# Reading a minibinder's interface with 3-hydroxyacyl-CoA dehydrogenase

An arginine places a positive charge among valines, leucines and isoleucines on a mostly helical face of our target, a bacterial 3-hydroxyacyl-CoA dehydrogenase. Facing it is a helical minibinder of 94 residues.

Target sequence: MVHDSPGFASSRLGLVIALEAIRMVEEGVASPESIDDAMVLGYKFPIGPLALTDVVGLDVRLGIAEYLESKLGDRFTPPPLMRAMVARNELGRKTGRGFYRYGE

Starting binder: PELPPEERRAESRRGRRQLAEELLAAPQEDPIFAIVLGELAFAVEIQRNDELLARVLAGMLRDFPDDPISIELLRRSPELIAEYPDEFEAARRR

Co-folded model of the target and the binder:
Amino acid sequence: MVHDSPGFASSRLGLVIALEAIRMVEEGVASPESIDDAMVLGYKFPIGPLALTDVVGLDVRLGIAEYLESKLGDRFTPPPLMRAMVARNELGRKTGRGFYRYGE
Amino acid sequence: PELPPEERRAESRRGRRQLAEELLAAPQEDPIFAIVLGELAFAVEIQRNDELLARVLAGMLRDFPDDPISIELLRRSPELIAEYPDEFEAARRR
């Protein structure tokens, strides 16, 4: 059986923040850039939650979100936008497209 | 359109291995990648892929030996280190 670690705790909290950030993008509340800037400038995050999602990969974080939803409930329900982006293969840096575009 | 559940799980497994291979191919220096590797370790553990998990944790030892995330995850994984010693020995030769 696996012990939860500080890394796993930061993964849960980081994911909760990222899922809400994705919901804000989906609702049209703010752009990915504005959300990420608010967190970096306001909370001194070293990287914004949407940029971090693009580095980790939307497919990876979707799998974690589905797992945590099955264990801990609806606060981890993947936003429809997240599922749509994965279905379109907009997985982040590794595909050149996520919440941001990468490459030339 | 959405893939069937089994195909989505298979695609997610491929995605986790691909990310691990990209990050582990070269040393990472930006401390953000300790967070990324920690999330990857969690994702791989959900899949119960101990061989890949050992590779990810060894990469964290290689790239971030003094980072609190690396130290904590390695402390919690003594059986994995013992089971895959070659992975962790290569990382320690740095």

All structures and outcomes here are computed, not measured, and real binding may differ. Each variant makes one swap in the reference, the best binder so far, and only improvements carry forward.

## E22→R

Binder E22, in helix 1, grazes target K94. What does reversing its charge do?

Prediction: Binding is essentially unchanged. Arginine also only grazes K94, probably too lightly for charge to matter.

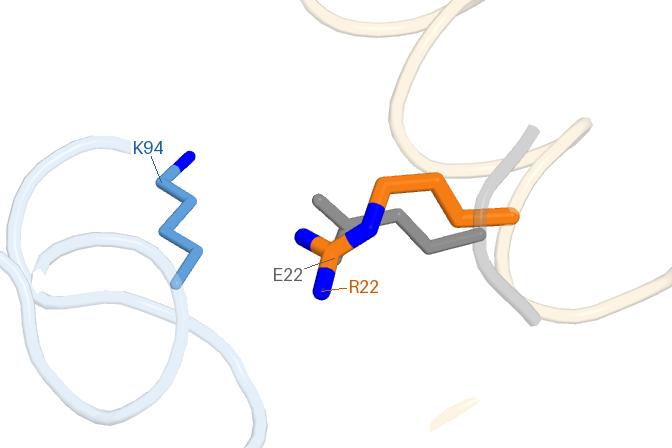
E22→R near target K94, with the old side chain gray, the new one orange and target residues blue. The close-ups each come from a single predicted structure, whose polar contacts are dashed; the discussion ignores those that don't recur across predictions.

## E11→Q

Binder E11, also in helix 1, has no stable target contact. Does trading its acid for an amide matter?

Prediction: The swap is predicted to boost binding greatly, and this variant becomes the reference. Q11 brushes target D59, V86, N89 and L91. A neutral side chain plausibly relieves repulsion from the acidic D59.

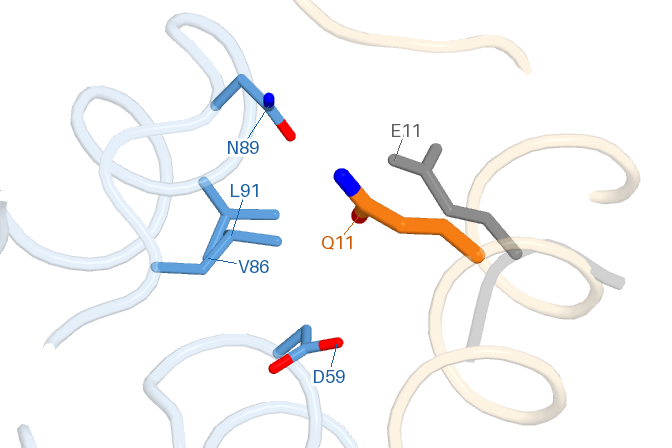
E11→Q with target D59, V86, N89 and L91.

## E89→D

Binder E89, in helix 6, has no lasting partner on the target. What if we shorten it?

Prediction: Binding holds level. Aspartate keeps the charge and likewise stays out of the interface.

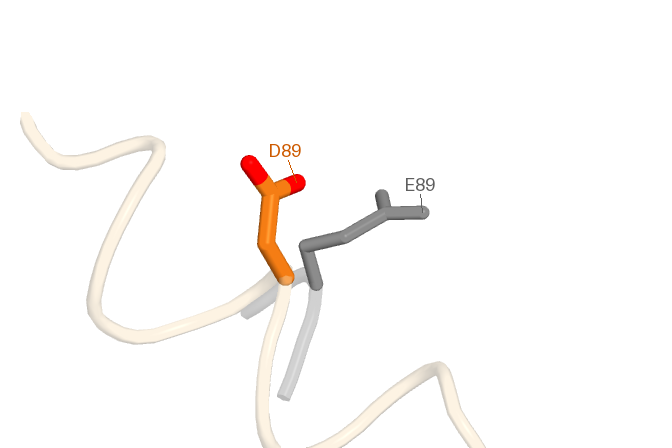
E89→D, with no target residue near enough to draw.

## E72→Q

Binder E72, in helix 4, rests against target P6. What follows from neutralizing it?

Prediction: Binding stays about the same. Glutamine lets go of P6, suggesting that this contact contributes little.

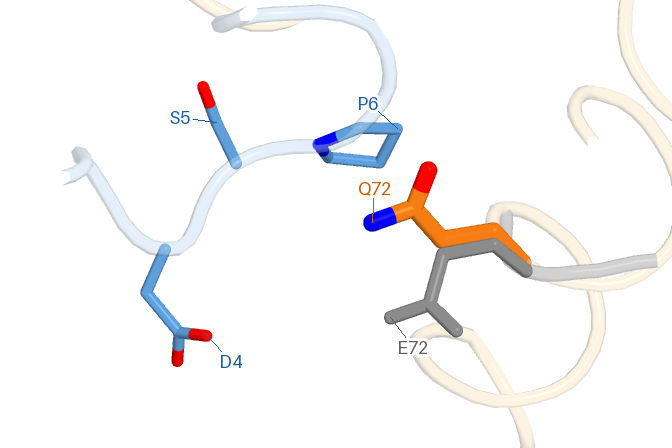
E72→Q beside target D4, S5 and P6.

## L19→P

Binder L19, in helix 1, leans on target V56. How does proline fare here?

Prediction: Proline is expected to diminish binding. It loses V56, and the binder shifts: its E39 and L40 reach target V56 and V60, while its R8 loses a salt bridge to target E66. Lost hydrophobic packing is a likely cause, perhaps with strain in the helix.

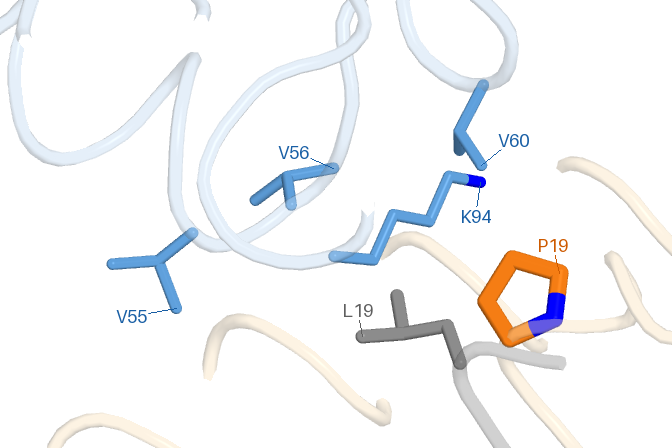
L19→P with target V55, V56, V60 and K94.

## E39→W

Binder E39, in helix 2, touches target S11 and forms a salt bridge with target R61. What would a large aromatic ring do?

Prediction: Modelled binding is sharply diminished, and the binder cannot be placed reliably. Tryptophan cannot form the salt bridge, and its bulk may add to the trouble.

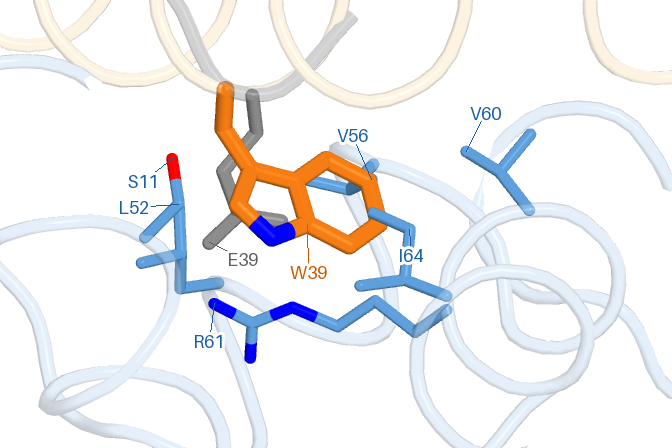
E39→W laid onto the reference pose, with target S11, L52, V56, V60, R61 and I64.

## E39→L

And if leucine, nearer glutamate's size, takes that place beside target S11 and R61?

Prediction: This too is predicted to diminish binding greatly, leaving the binder's position uncertain. That points to the missing carboxylate more than to bulk.

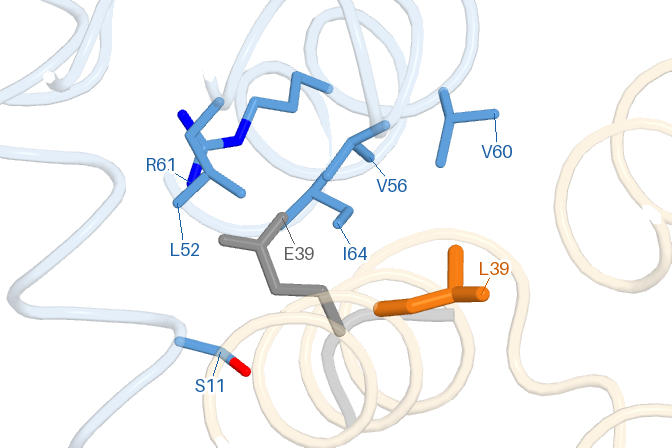
E39→L overlaid on the reference pose, among target S11, L52, V56, V60, R61 and I64.

## A43→V

Binder A43, in helix 2, sits against target I64. What comes of adding two methyl groups?

Prediction: Computed binding is diminished. Valine still meets I64, and binder R16 gains target V60. Binder E39 trades target S11 for V56 and I64, while binder F33 and V36 lose target V55. The branched side chain may nudge helix 2 out of its seat.

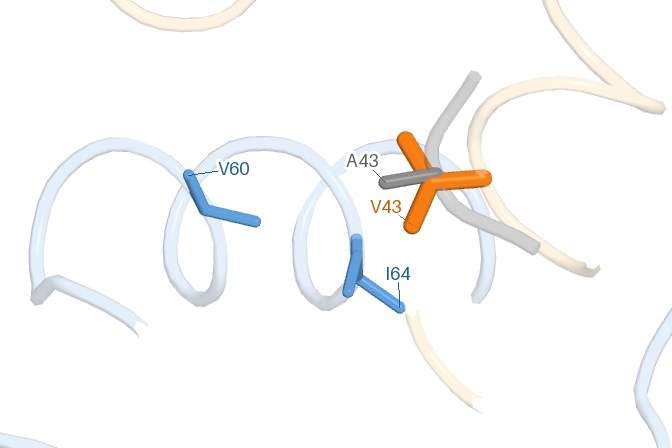
A43→V facing target V60 and I64.

## L19→A

Return to binder L19 on target V56. How does small, helix-friendly alanine compare?

Prediction: It is predicted to diminish binding. A19 loses V56 and merely skims target K94. Since alanine and proline both fall short, leucine's hydrophobic reach seems to be what counts.

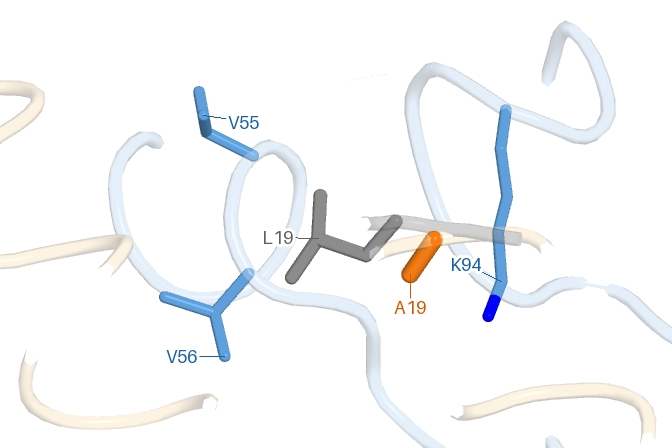
L19→A with target V55, V56 and K94.

## E39→I

Can branched isoleucine stand in for binder E39 against target S11 and R61?

Prediction: Expected binding is severely diminished, with no dependable placement of the binder. Hydrophobic side chains of three shapes now fare alike, which suggests that pairing with R61 anchors the interface.

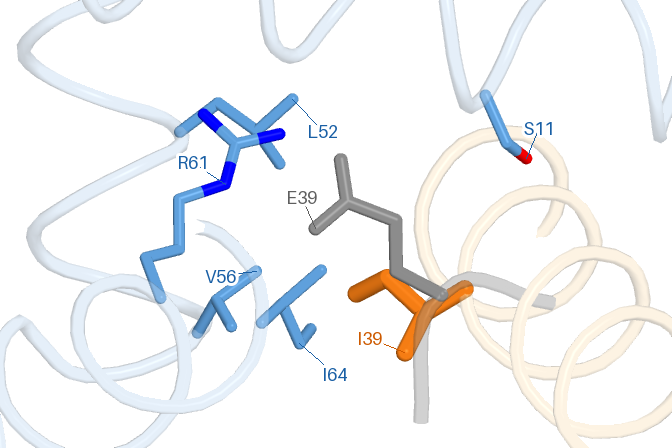
E39→I with target S11, L52, V56, R61 and I64.

## A43→L

Leucine reaches farther than valine and suits helices better. What happens when it replaces binder A43 against target I64?

Prediction: The swap is predicted to diminish binding steeply. L43 touches I64, but binder F42 no longer does. New contacts from binder S12 to the target's D59 backbone and from binder R16 to target V60 do not compensate. This position appears to have room only for something small.

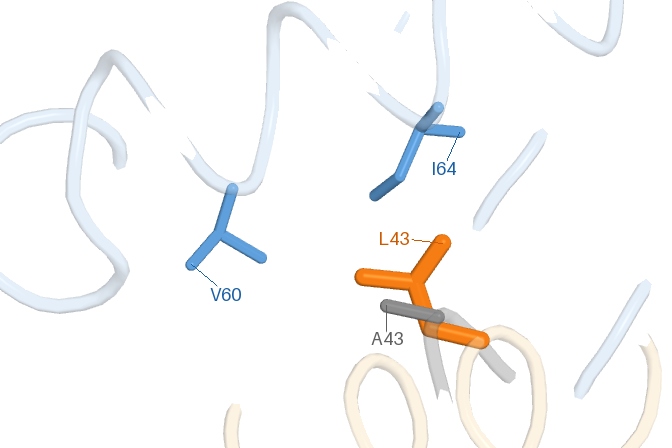
A43→L next to target V60 and I64.

## Q18→D

Binder Q18, in helix 1, lies against target K94. What does a negative charge do there?

Prediction: Binding is much as before. Aspartate, perhaps too short to reach the lysine, makes no stable contact, while binder R16 picks up target V60.

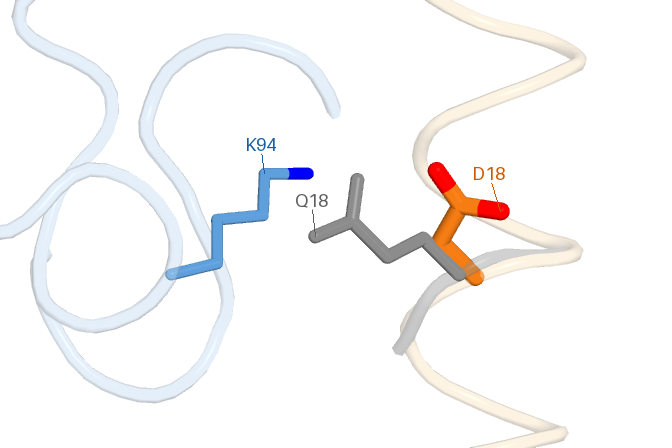
Q18→D near target K94.

## L73→W

Binder L73, in helix 4, makes no consistent target contact. What about tryptophan?

Prediction: Tryptophan is expected to boost binding, and it joins Q11 in the reference. W73 lies against target P6 and G7, and binder E39 gains target V56. A proline ring and the exposed backbone of glycine probably offer a good surface for the flat indole.

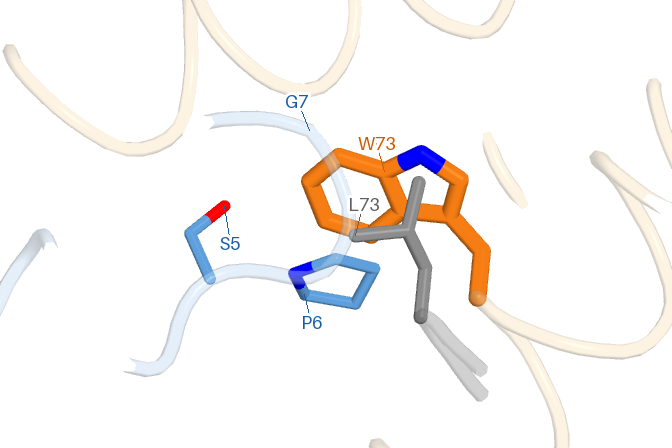
L73→W with target S5, P6 and G7.

## G15→L

Binder G15, in helix 1, lightly touches target D59, V60 and K94. What if we give it a leucine side chain?

Prediction: Modelled binding is greatly diminished. L15 presses on K94, binder S12 hydrogen-bonds to D59, and binder I32 trades target P46 for L52. Glycine may allow a close approach that leucine obstructs.

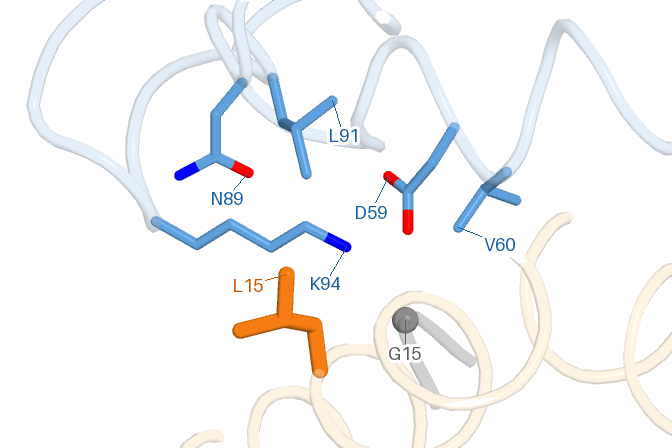
G15→L among target D59, V60, N89, L91 and K94.

## F33→K

Binder F33, in helix 2, rests on target V55. How does a flexible, charged lysine compare?

Prediction: Lysine is predicted to diminish binding. It finds no lasting partner, although binder I46 gains target I64. The nonpolar valine presumably suits a ring better than a charge.

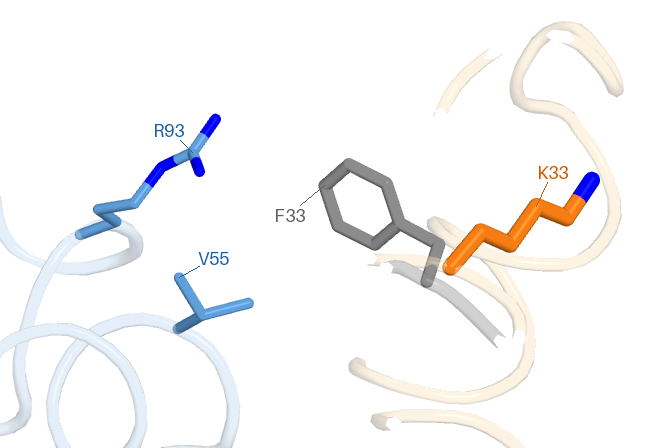
F33→K with target V55 and R93.

## R76→L

Binder R76, in helix 4, hydrogen-bonds to the backbone of target D4 and touches target P6. What changes with leucine?

Prediction: Binding is about even with the reference. L76 keeps P6 without the hydrogen bond, which therefore looks dispensable.

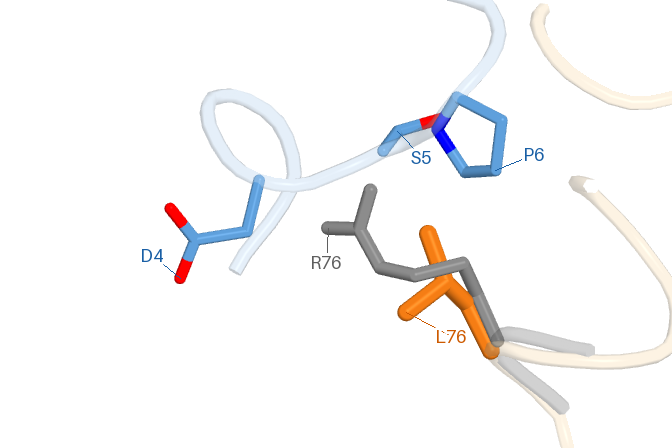
R76→L beside target D4, S5 and P6.

## I32→F

Binder I32, in helix 2, nestles against P46 and I47 in a target loop. How does an aromatic side chain fare?

Prediction: Computed binding is heavily diminished. F32 keeps I47 but exchanges P46 for target L52, and binder V36 and E39 both lose target V56. The larger ring may lever the neighboring turns away.

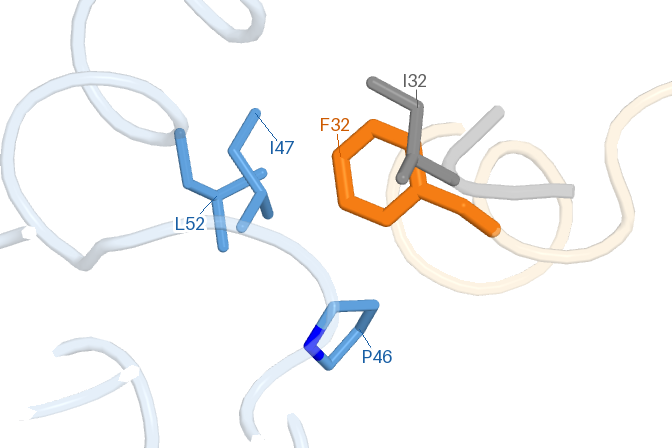
I32→F with target P46, I47 and L52.

## R16→S

Binder R16, in helix 1, lies against target V60 in the current reference. What happens when it shrinks to serine?

Prediction: The swap is predicted to boost binding and enters the reference. S16 only grazes V60, while binder I46 gains target I64 and binder V36 loses target V56. These contacts do not clearly explain the gain, though relief of crowding is possible.

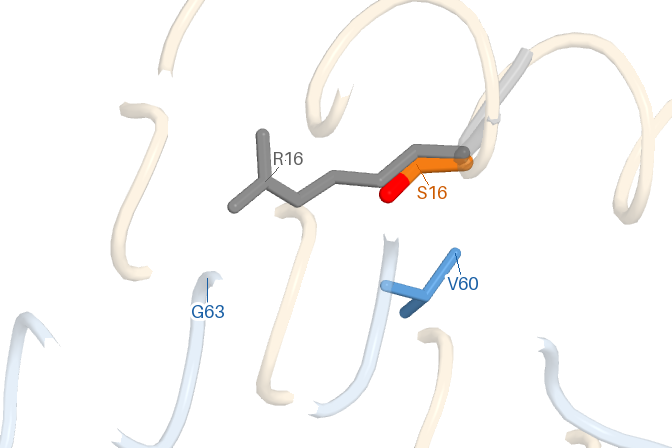
R16→S near target V60 and G63.

## R76→V

Binder R76 still meets target P6 and the backbone of target D4. Does valine make a difference?

Prediction: Binding shows no appreciable change, so arginine stays. V76 keeps P6, binder E45 and W73 gain target V2 and S5 respectively, and binder E2 loses target R83. Again the hydrogen bond seems optional.

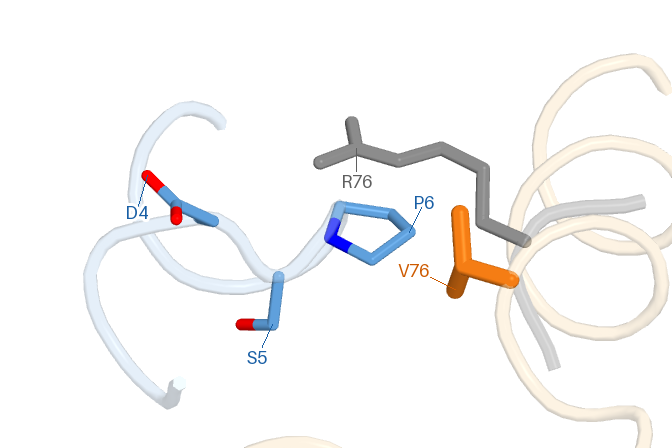
R76→V with target D4, S5 and P6.

## E11→Q, L73→W and R16→S together

The best design carries these three swaps. It is predicted to bind far better than the start, with a confidently modelled interface.

Final binder: PELPPEERRAQSRRGSRQLAEELLAAPQEDPIFAIVLGELAFAVEIQRNDELLARVLAGMLRDFPDDPISIEWLRRSPELIAEYPDEFEAARRR

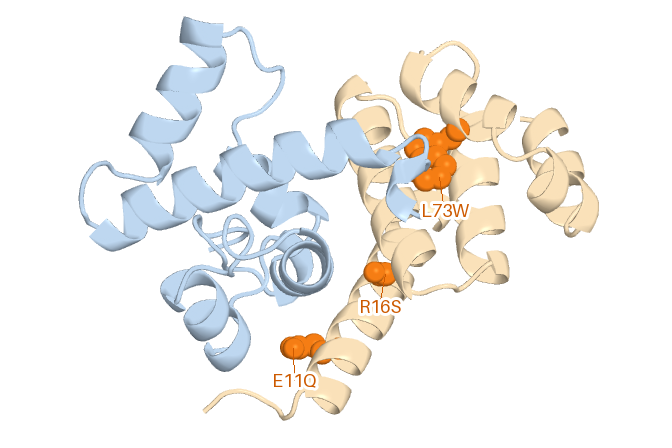
The final complex, with the target pale blue, the binder pale orange and side chains that differ from the start as orange spheres.

So what does this target want from a binder? The predictions favor a glutamate at binder position 39, paired with target R61 and flanked by fitted hydrophobic side chains: binder L19 on target V56, and binder I32 on target P46 and I47. Phenylalanine is preferred to lysine at 33, although its contact with target V55 is not evident in the final model. Binder V36, F42 and I46 add packing around target V55, F8 and I64, but no swap tests them.

Around that core, the predictions favor neutral glutamine at binder position 11, near target D59, and tryptophan at 73, over target P6 and G7. They also favor small residues facing target V60 and I64: glycine at 15, serine at 16 and alanine at 43. Binder positions 18, 22, 72, 76 and 89 tolerate the swaps tried. What the predictions disfavor is a hydrophobic residue at 39, an acid at 11, alanine or proline at 19, and added bulk at 15, 32 or 43.